# A nanobody against an archaeal MoaD/ThiS family protein

The surface this nanobody covers is a helix and its neighboring strands and loops on a MoaD/ThiS family protein from Candidatus Bathyarchaeota archaeon. It is largely hydrophobic, with charged and polar groups around the edges.

Target sequence: MDKYCKHFIVVKFMAILRRTALRPIILFDINEIKLKDLIKIIVLMSNQEFNKRFVFNNLLSSDILVFINGVEIGVLNGLDTILKQGDEVIFLPVVHGGGRSYLIPL

Starting nanobody sequence: QVQLQESGGGLVQAGGSLRLSCAASGSINSDDVHGWYRQAPGKQRELVAVILSNILIRADSVKGRFTISRDNAKNTVYLQMDSLRPEDTAVYYCNALDFERGVEKYWGQGTQVTVSS

Backbone model:
Amino acid sequence: MDKYCKHFIVVKFMAILRRTALRPIILFDINEIKLKDLIKIIVLMSNQEFNKRFVFNNLLSSDILVFINGVEIGVLNGLDTILKQGDEVIFLPVVHGGGRSYLIPL
Amino acid sequence: QVQLQESGGGLVQAGGSLRLSCAASGSINSDDVHGWYRQAPGKQRELVAVILSNILIRADSVKGRFTISRDNAKNTVYLQMDSLRPEDTAVYYCNALDFERGVEKYWGQGTQVTVSS
Repeated sequence: MDKYCKHFIVVKFMAILRRTALRPIILFDINEIKLKDLIKIIVLMSNQEFNKRFVFNNLLSSDILVFINGVEIGVLNGLDTILKQGDEVIFLPVVHGGGRSYLIPL
Repeated sequence: QVQLQESGGGLVQAGGSLRLSCAASGSINSDDVHGWYRQAPGKQRELVAVILSNILIRADSVKGRFTISRDNAKNTVYLQMDSLRPEDTAVYYCNALDFERGVEKYWGQGTQVTVSS
């Protein structure tokens, strides 16, 4: 019997995203996937209210920070970062503070 | 406009198999995200399976019994359903996400699957 937590990519939605998410935590049984492809799957699975906040112009909204195992994706490969079994992904919406709001750490 | 049409539903005895097809037309990219949902009478629509490229996701209730696949040349997504149970009785819907038109999802009209004991 396999240990499911070690074999999943774990996605967590924070703040206002939790209110409209189908589930606040989703376990994906996927060996390996690019973050941007996982986002496409999330959009397919999610309702319209969630998606209006989650994506903008066919991309993840610029006011959402993404952490993979506690590391913000701007330090990694951004949306091209590869996720593997056991990884934790956190989507954290932030408040816009001006022209560079998504570059400001929380 | 993208149109999706399901086919392959019907009546089958428990333990049997069916293969559903979802043919896409219009401007949708064959590499887009596709999914299968089902809705039993009096219940909410629930996710059954998702396919994106070679990535497959299946609901726990159908793991080991259902397989989702895609034929890019025919622009068609399939749901192979094996070891069917009466609990699988539902209207099955396919959907797709067309990123060229934003994040709008497109739904088929559904195909009935009825599993008798």

Nobody has measured binding here; every structure and outcome comes from a prediction model. Residues are numbered sequentially along each chain, not by an antibody scheme.

At the start, the binder's Val33, Val50, Leu52 and Leu97 lie against the helix bearing target Ile41 and Leu44. CDR2 extends toward target Phe28, Ile30 and Ile33, while CDR3 reaches target Val55 and Asn58. From the framework, binder Lys63 forms a salt bridge with target Asp29.

Each design is built from and compared with the reference, the best design so far. Mutations are always in the binder.

## Design 1: H34G

Binder His34, in CDR1, only grazes target Leu44. Replacing it with glycine reduces predicted binding. Gly34 still grazes Leu44, but neighboring binder Val33 loses contact with target Ile41, so the histidine may help hold the loop in position. The starting design remains the reference.

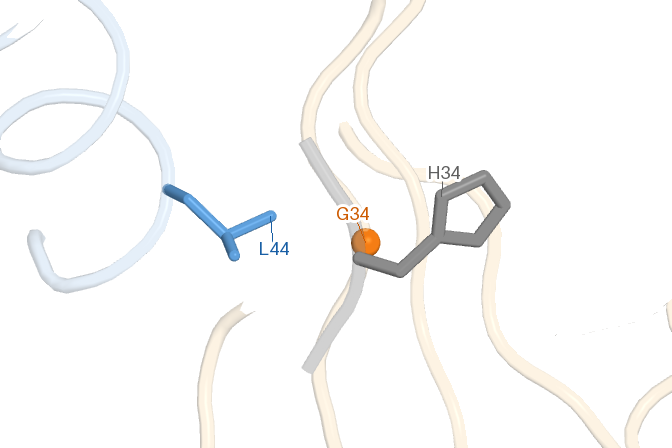
H34G beside target Leu44, with the old side chain gray, the new one orange and target residues blue. Each close-up shows one of several predicted models, with close polar atoms joined by dashes; the discussion ignores those that don't recur across predictions.

## Design 2: D31S and I55T

Binder Asp31, in CDR1, has no stable target contact, while Ile55, in CDR2, rests on target Ile30 and Ile33. With serine and threonine in their places, predicted binding is improved, and this becomes the reference.

Ser31 makes no stable contact either, and Thr55, branched like isoleucine but smaller, keeps the same partners. Binder Gly102 loses its backbone hydrogen bond to target Asn58, and binder Val103 leaves target Val43. The contacts do not explain the gain, and neither mutation can be credited alone.

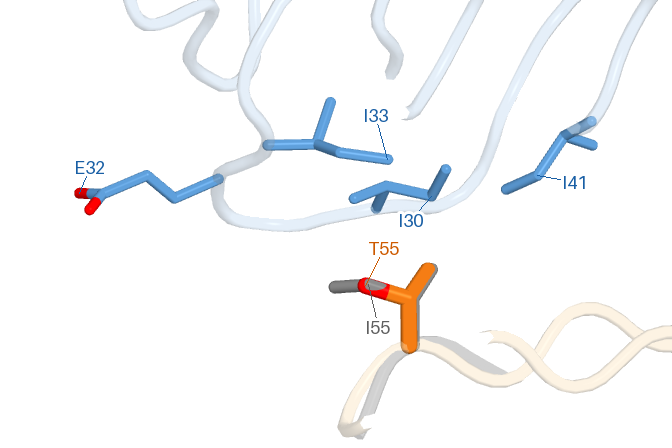
I55T with target Ile30, Glu32, Ile33 and Ile41.

## Design 3: G35E and F99L

Binder Gly35, in CDR1, lies at the fringe of target Leu44, and Phe99, in CDR3, packs against target Lys40 and Val43. Predicted binding is sharply reduced, and the model cannot place the binder reliably. Glutamate may crowd a charge against the hydrophobic helix, or leucine may replace the flat ring poorly. Neither mutation is kept.

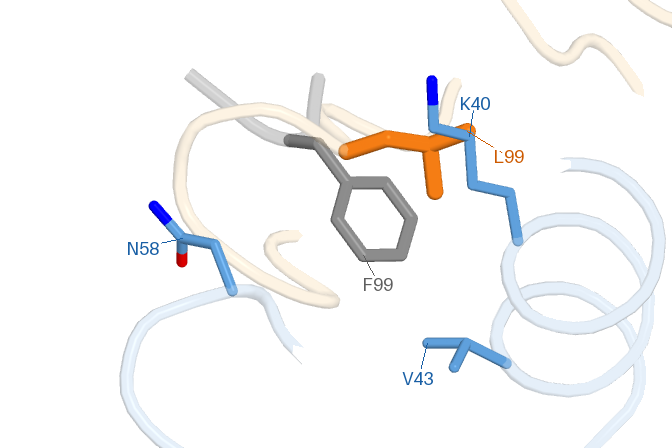
F99L, laid onto the reference pose, with target Lys40, Val43 and Asn58.

## Design 4: F99R and G102R

Two CDR3 residues become arginine: Phe99, which lies on target Lys40 and Val43, and Gly102, which brushes target Asn58. The result is greatly reduced predicted binding, with no trustworthy pose. Added positive charge near target Lys40 is a plausible cause, as is losing the ring or the flexible glycine. The reference stands.

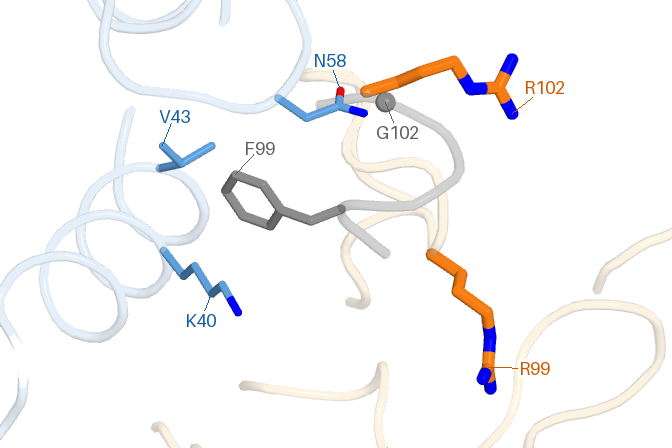
F99R and G102R, laid onto the reference pose, with target Lys40, Val43 and Asn58.

## Design 5: S53G

Binder Ser53 sits in CDR2 without a lasting target contact. Glycine here improves predicted binding and is carried into the new reference. It makes no lasting contact either, so the effect is probably indirect: glycine allows backbone angles that may ease the turn between binder Leu52 and Thr55.

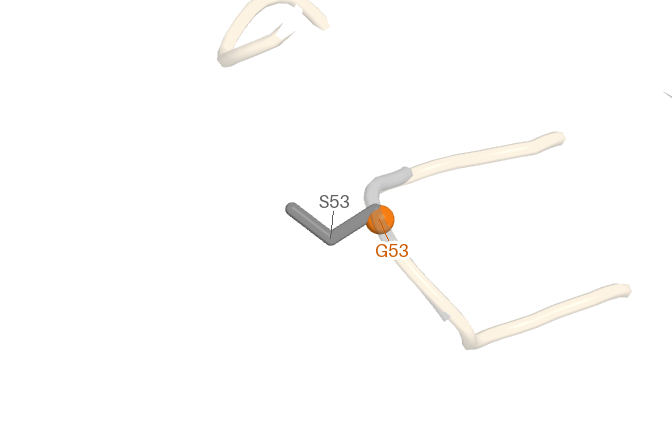
S53G, with no target residue close enough to be drawn.

## Design 6: L52R and F99D

Binder Leu52, in CDR2, covers target Asp37, Lys40 and Ile41. In the current reference, binder Phe99 packs against target Lys40, Val43 and Asn58, and its backbone hydrogen-bonds to Asn58.

Predicted binding is strongly reduced, no dependable pose emerges, and both mutations are dropped. Arginine and aspartate might seem to complement target Asp37 and Lys40, but any charge pairing probably fails to repay the lost hydrophobic packing.

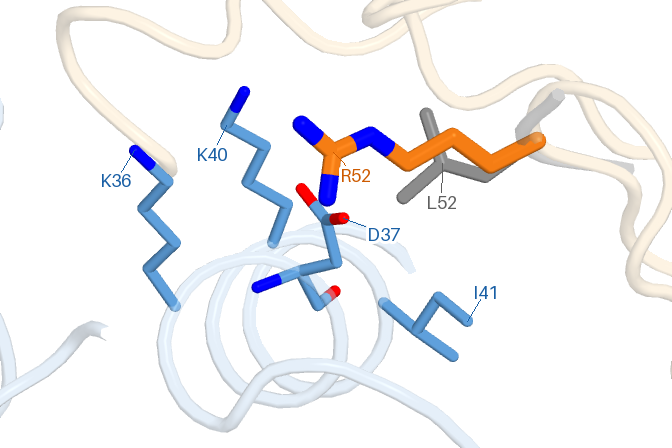
L52R, laid onto the reference pose, with target Lys36, Asp37, Lys40 and Ile41.

## Design 7: E104S and K105R

In CDR3, binder Glu104 has no steady partner on the target. Binder Lys105 leans on target Leu44 and hydrogen-bonds to the backbone of target Leu44 and Ser46. Predicted binding is essentially unchanged, so the reference stays.

Ser104 also has no partner. Arg105 keeps the lysine's contacts and adds a hydrogen bond to the backbone of target Val43. Binder Tyr37 gains packing on target Leu44, while binder Phe99 stops packing on target Asn58. Either long, positive side chain seems to suit the exposed carbonyls at the helix end.

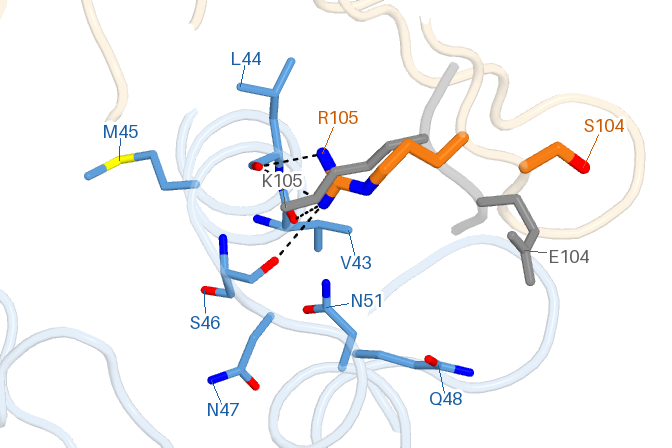
K105R and E104S near target Val43, Leu44, Met45 and Ser46.

## Design 8: E100N

Binder Glu100, in CDR3, makes only glancing contact with target Asn58. Asparagine leaves predicted binding about the same and is not adopted. The shorter, neutral side chain has no steady contact, suggesting that the original touch contributes little in this reference.

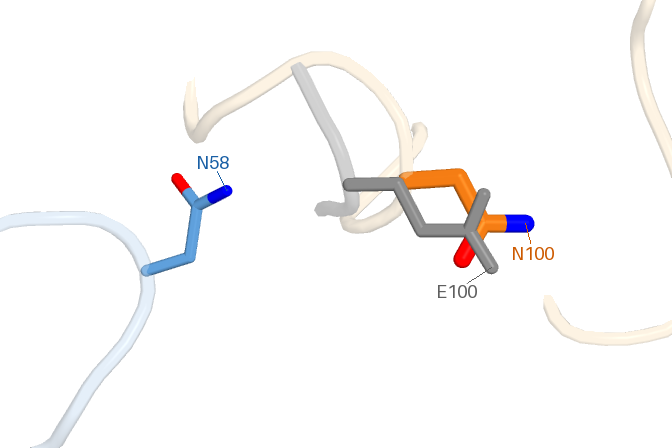
E100N near target Asn58.

## Design 9: G35K and T55D

Binder Gly35 skirts target Leu44, and binder Thr55 sits on target Ile30 and Ile33. Making both charged greatly reduces predicted binding and leaves the pose uncertain, so the pair is discarded. Lysine may not fit where glycine was, and aspartate is a poor partner for isoleucines, especially near acidic target Glu32. Either could be responsible.

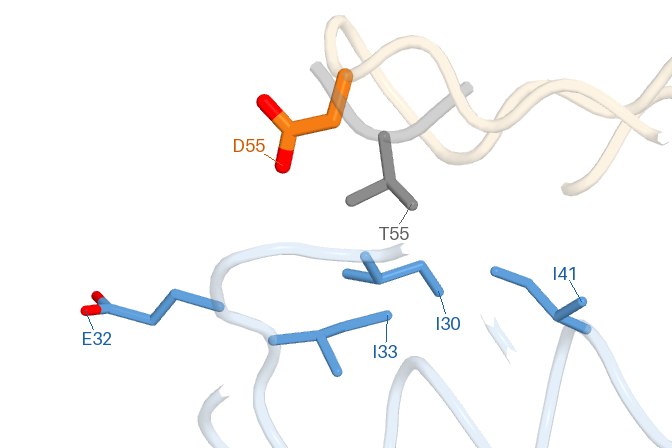
T55D, laid onto the reference pose, with target Ile30, Glu32, Ile33 and Ile41.

## Design 10: T55R

Here binder Thr55, against target Ile30 and Ile33, is changed on its own. Predicted binding is sharply reduced, and threonine stays. Arg55 hydrogen-bonds to the backbone of target Glu32 and still touches Ile33, but loses Ile30. The site appears to prefer a compact, uncharged side chain that meets both isoleucines, even at the expense of a hydrogen bond.

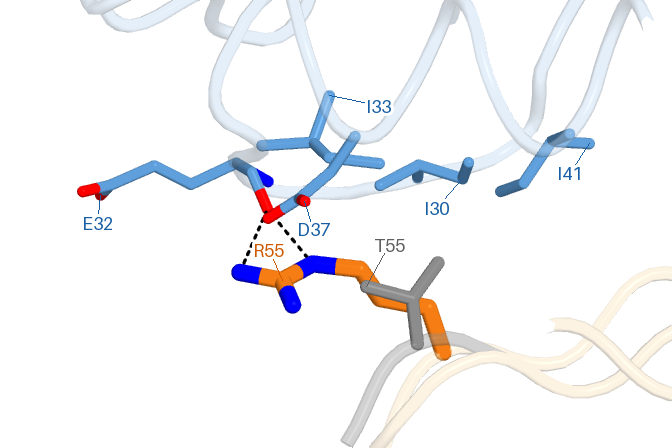
T55R with target Ile30, Glu32, Ile33, Asp37 and Ile41.

## Design 11: I57R and F99H

Binder Ile57, in CDR2, nestles among target Phe28, Ile30 and Ile41, while binder Phe99 spans target Lys40, Val43 and Asn58. With these mutations, predicted binding is heavily reduced and the model settles on no convincing complex. Burying arginine in that hydrophobic cluster is probably costly, though the smaller, more polar ring of histidine may contribute. The reference is retained.

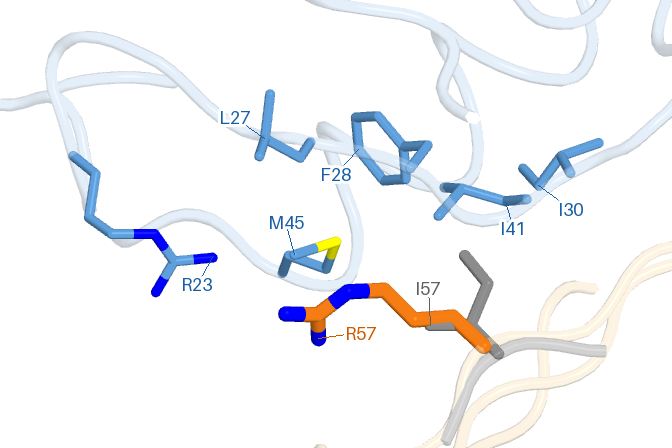
I57R, laid onto the reference pose, near target Phe28, Ile30, Ile41 and Met45.

## Design 12: V33Y and L52Y

Binder Val33 contacts target Lys40, Ile41 and Leu44, and binder Leu52 meets target Asp37, Lys40 and Ile41. Tyrosines at both positions give much reduced predicted binding, without a reliable pose, and are not kept. Both original residues already lie against the helix, so there may be too little room for the rings.

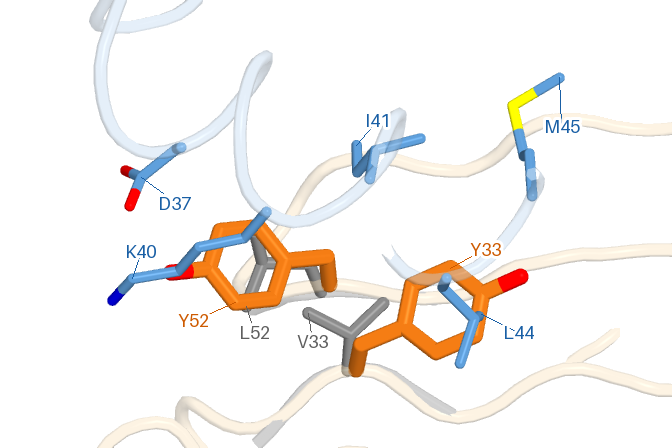
V33Y and L52Y, laid onto the reference pose, near target Asp37, Lys40, Ile41 and Leu44.

## Design 13: L56M

Binder Leu56, in CDR2, scarcely reaches target Asp29. Predicted binding is effectively unchanged with methionine, and leucine remains. Met56 has no stable target contact, consistent with a side chain that points away from the interface although both its neighbors engage it.

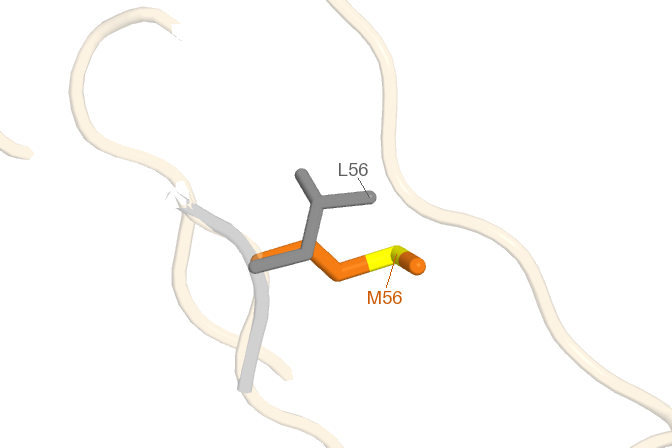
L56M, with no target residue near enough to be drawn.

## Design 14: V50G and I57F

In CDR2, binder Val50 presses on target Ile41 and Leu44, and Ile57 on target Phe28, Ile30 and Ile41. Shrinking one and enlarging the other strongly reduces predicted binding, so the reference holds.

Gly50 has no steady contact. Phe57 touches target Ile41 and Leu44, the valine's former partners, but gives up Phe28 and Ile30. The ring seems to shift toward the vacated space, leaving its own patch uncovered.

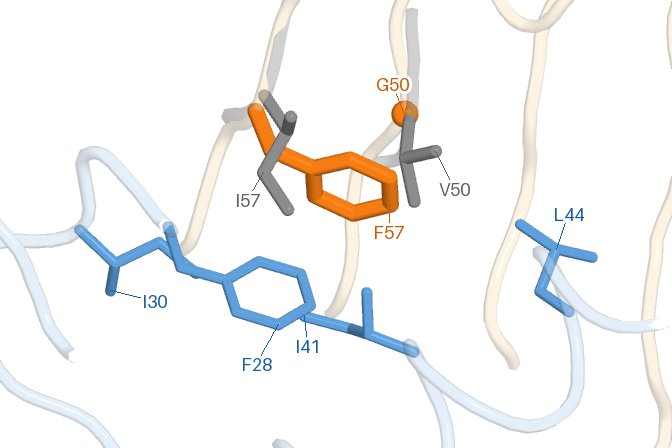
V50G and I57F with target Phe28, Ile30, Ile41 and Leu44.

## Design 15: F99Y and G102V

Binder Phe99 packs on target Lys40, Val43 and Asn58, and binder Gly102 just reaches Asn58. Predicted binding is reduced, and neither mutation goes forward.

Tyr99 keeps Lys40 and Asn58 and adds a hydrogen bond to the Asn58 backbone, but loses Val43. Val102 remains marginal, while binder Leu97 picks up target Lys40. The hydroxyl may displace the ring, or valine may strain a turn suited to glycine.

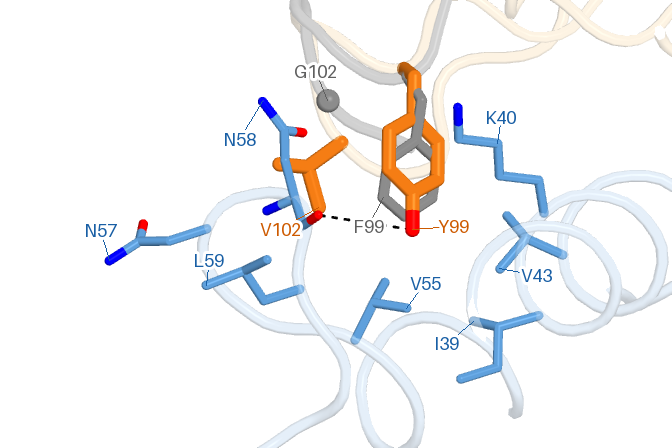
F99Y and G102V near target Lys40, Val43, Val55 and Asn58.

## Design 16: V50T and F99T

Threonine replaces both binder Val50, on target Ile41 and Leu44, and binder Phe99, on target Lys40, Val43 and Asn58. This pair reduces predicted binding and is set aside.

Thr50 retains only Ile41, and Thr99 only Lys40. Binder Leu97 gains target Lys40, but framework Leu47 loses target Met45. Polarity at position 50 and shorter reach at 99 probably both weaken the hydrophobic packing, though their shares cannot be separated.

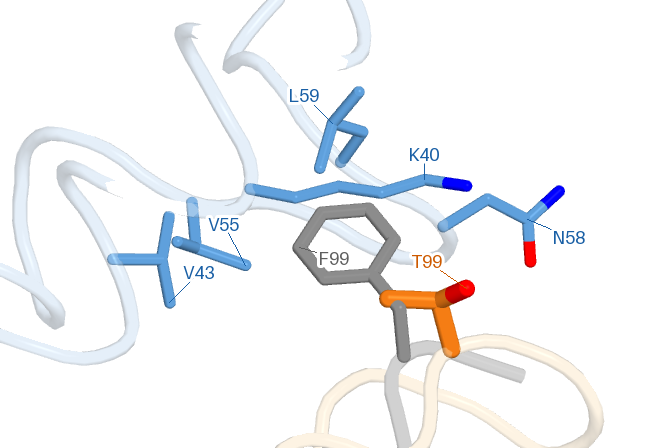
F99T with target Lys40, Val43, Val55, Asn58 and Leu59.

## Design 17: L52F

Binder Leu52, lying across target Asp37, Lys40 and Ile41, becomes phenylalanine. Predicted binding is greatly reduced, and leucine is kept. Phe52 touches the same residues, but binder Val50 loses target Ile41. The ring may prop the surfaces apart, which would also fit the result of the design containing L52Y.

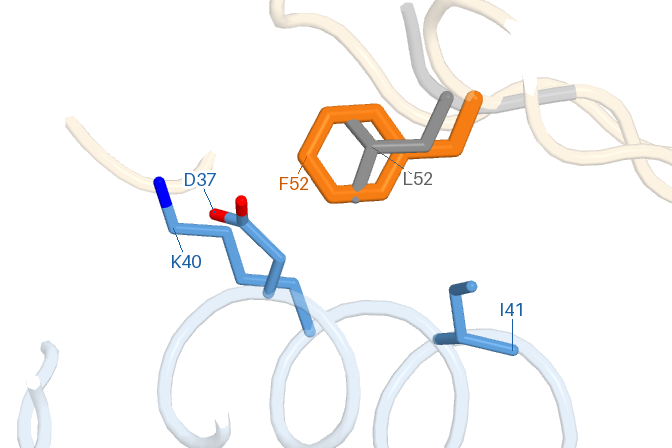
L52F with target Asp37, Lys40 and Ile41.

## Design 18: V33P and R101G

Binder Val33, in CDR1, rests on target Lys40, Ile41 and Leu44, while Arg101, in CDR3, has no persistent target contact. Predicted binding is improved, and both mutations enter the reference.

Pro33 keeps the valine's partners, and Gly101 stays out of steady contact. The backbone of binder Ser31 now hydrogen-bonds to target Lys40, binder Leu97 packs on Lys40, and binder Glu100 hydrogen-bonds to target Asn58. In exchange, binder Tyr37 loses its hydrogen bond to the target Leu44 backbone, binder Leu52 leaves target Lys40, and binder Phe99 leaves target Val43. Proline may steady CDR1, and glycine may let CDR3 resettle, but neither is tested alone.

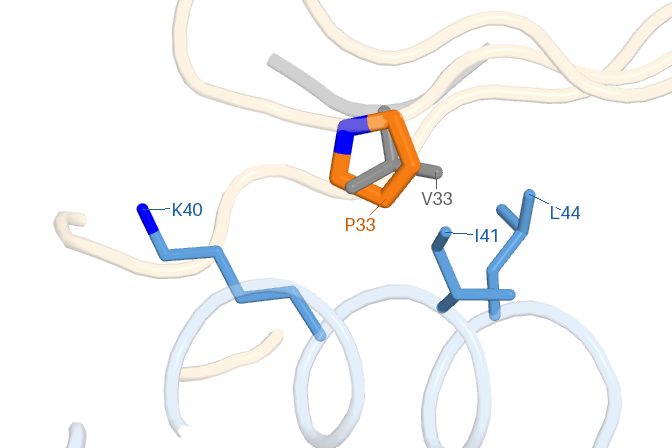
V33P with target Lys40, Ile41 and Leu44.

## What this target wants from a binder

Design 18 is the best overall, carrying D31S, V33P, S53G, I55T and R101G. Its predicted binding is greatly improved over the start, and its interface is modelled with confidence.

Final nanobody sequence: QVQLQESGGGLVQAGGSLRLSCAASGSINSSDPHGWYRQAPGKQRELVAVILGNTLIRADSVKGRFTISRDNAKNTVYLQMDSLRPEDTAVYYCNALDFEGGVEKYWGQGTQVTVSS

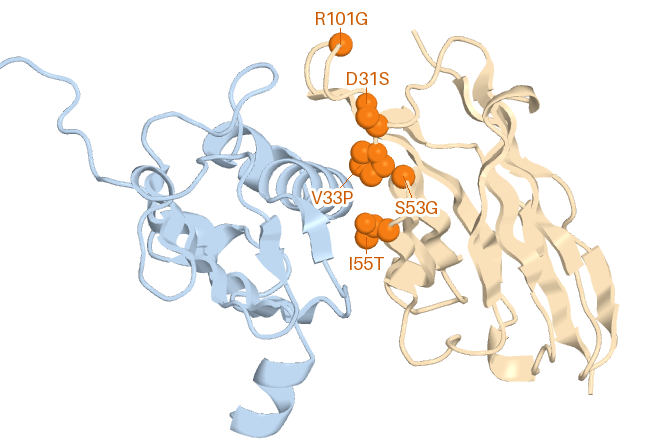
The final complex, with the target pale blue, the binder pale orange and side chains that differ from the start as orange spheres.

The predictions favor compact hydrophobic side chains over target Ile41 and Leu44: proline or valine at binder position 33, valine at 50 and leucine at 52. Binder Ile57 suits the cluster around target Phe28 and Ile30, and an uncharged, branched residue at 55 covers target Ile30 and Ile33.

In CDR3, binder Leu97 and Phe99 cover target Lys40, with the leucine also reaching target Val43 and the ring target Asn58. Every design replacing Phe99 has reduced predicted binding, although each carries another mutation. Polar contacts sit at the rim: lysine or arginine at binder position 105 for the helix-end backbone, binder Lys63 for target Asp29, and binder Glu100 for target Asn58.

Away from direct contact, the predictions favor glycine at binder position 53 and retaining binder His34. They argue against aromatic bulk at 52, arginine at 55 and, less certainly, charges at 35, 52, 57 or 99. A new hydrogen bond is not expected to make up for disturbing the close hydrophobic fit.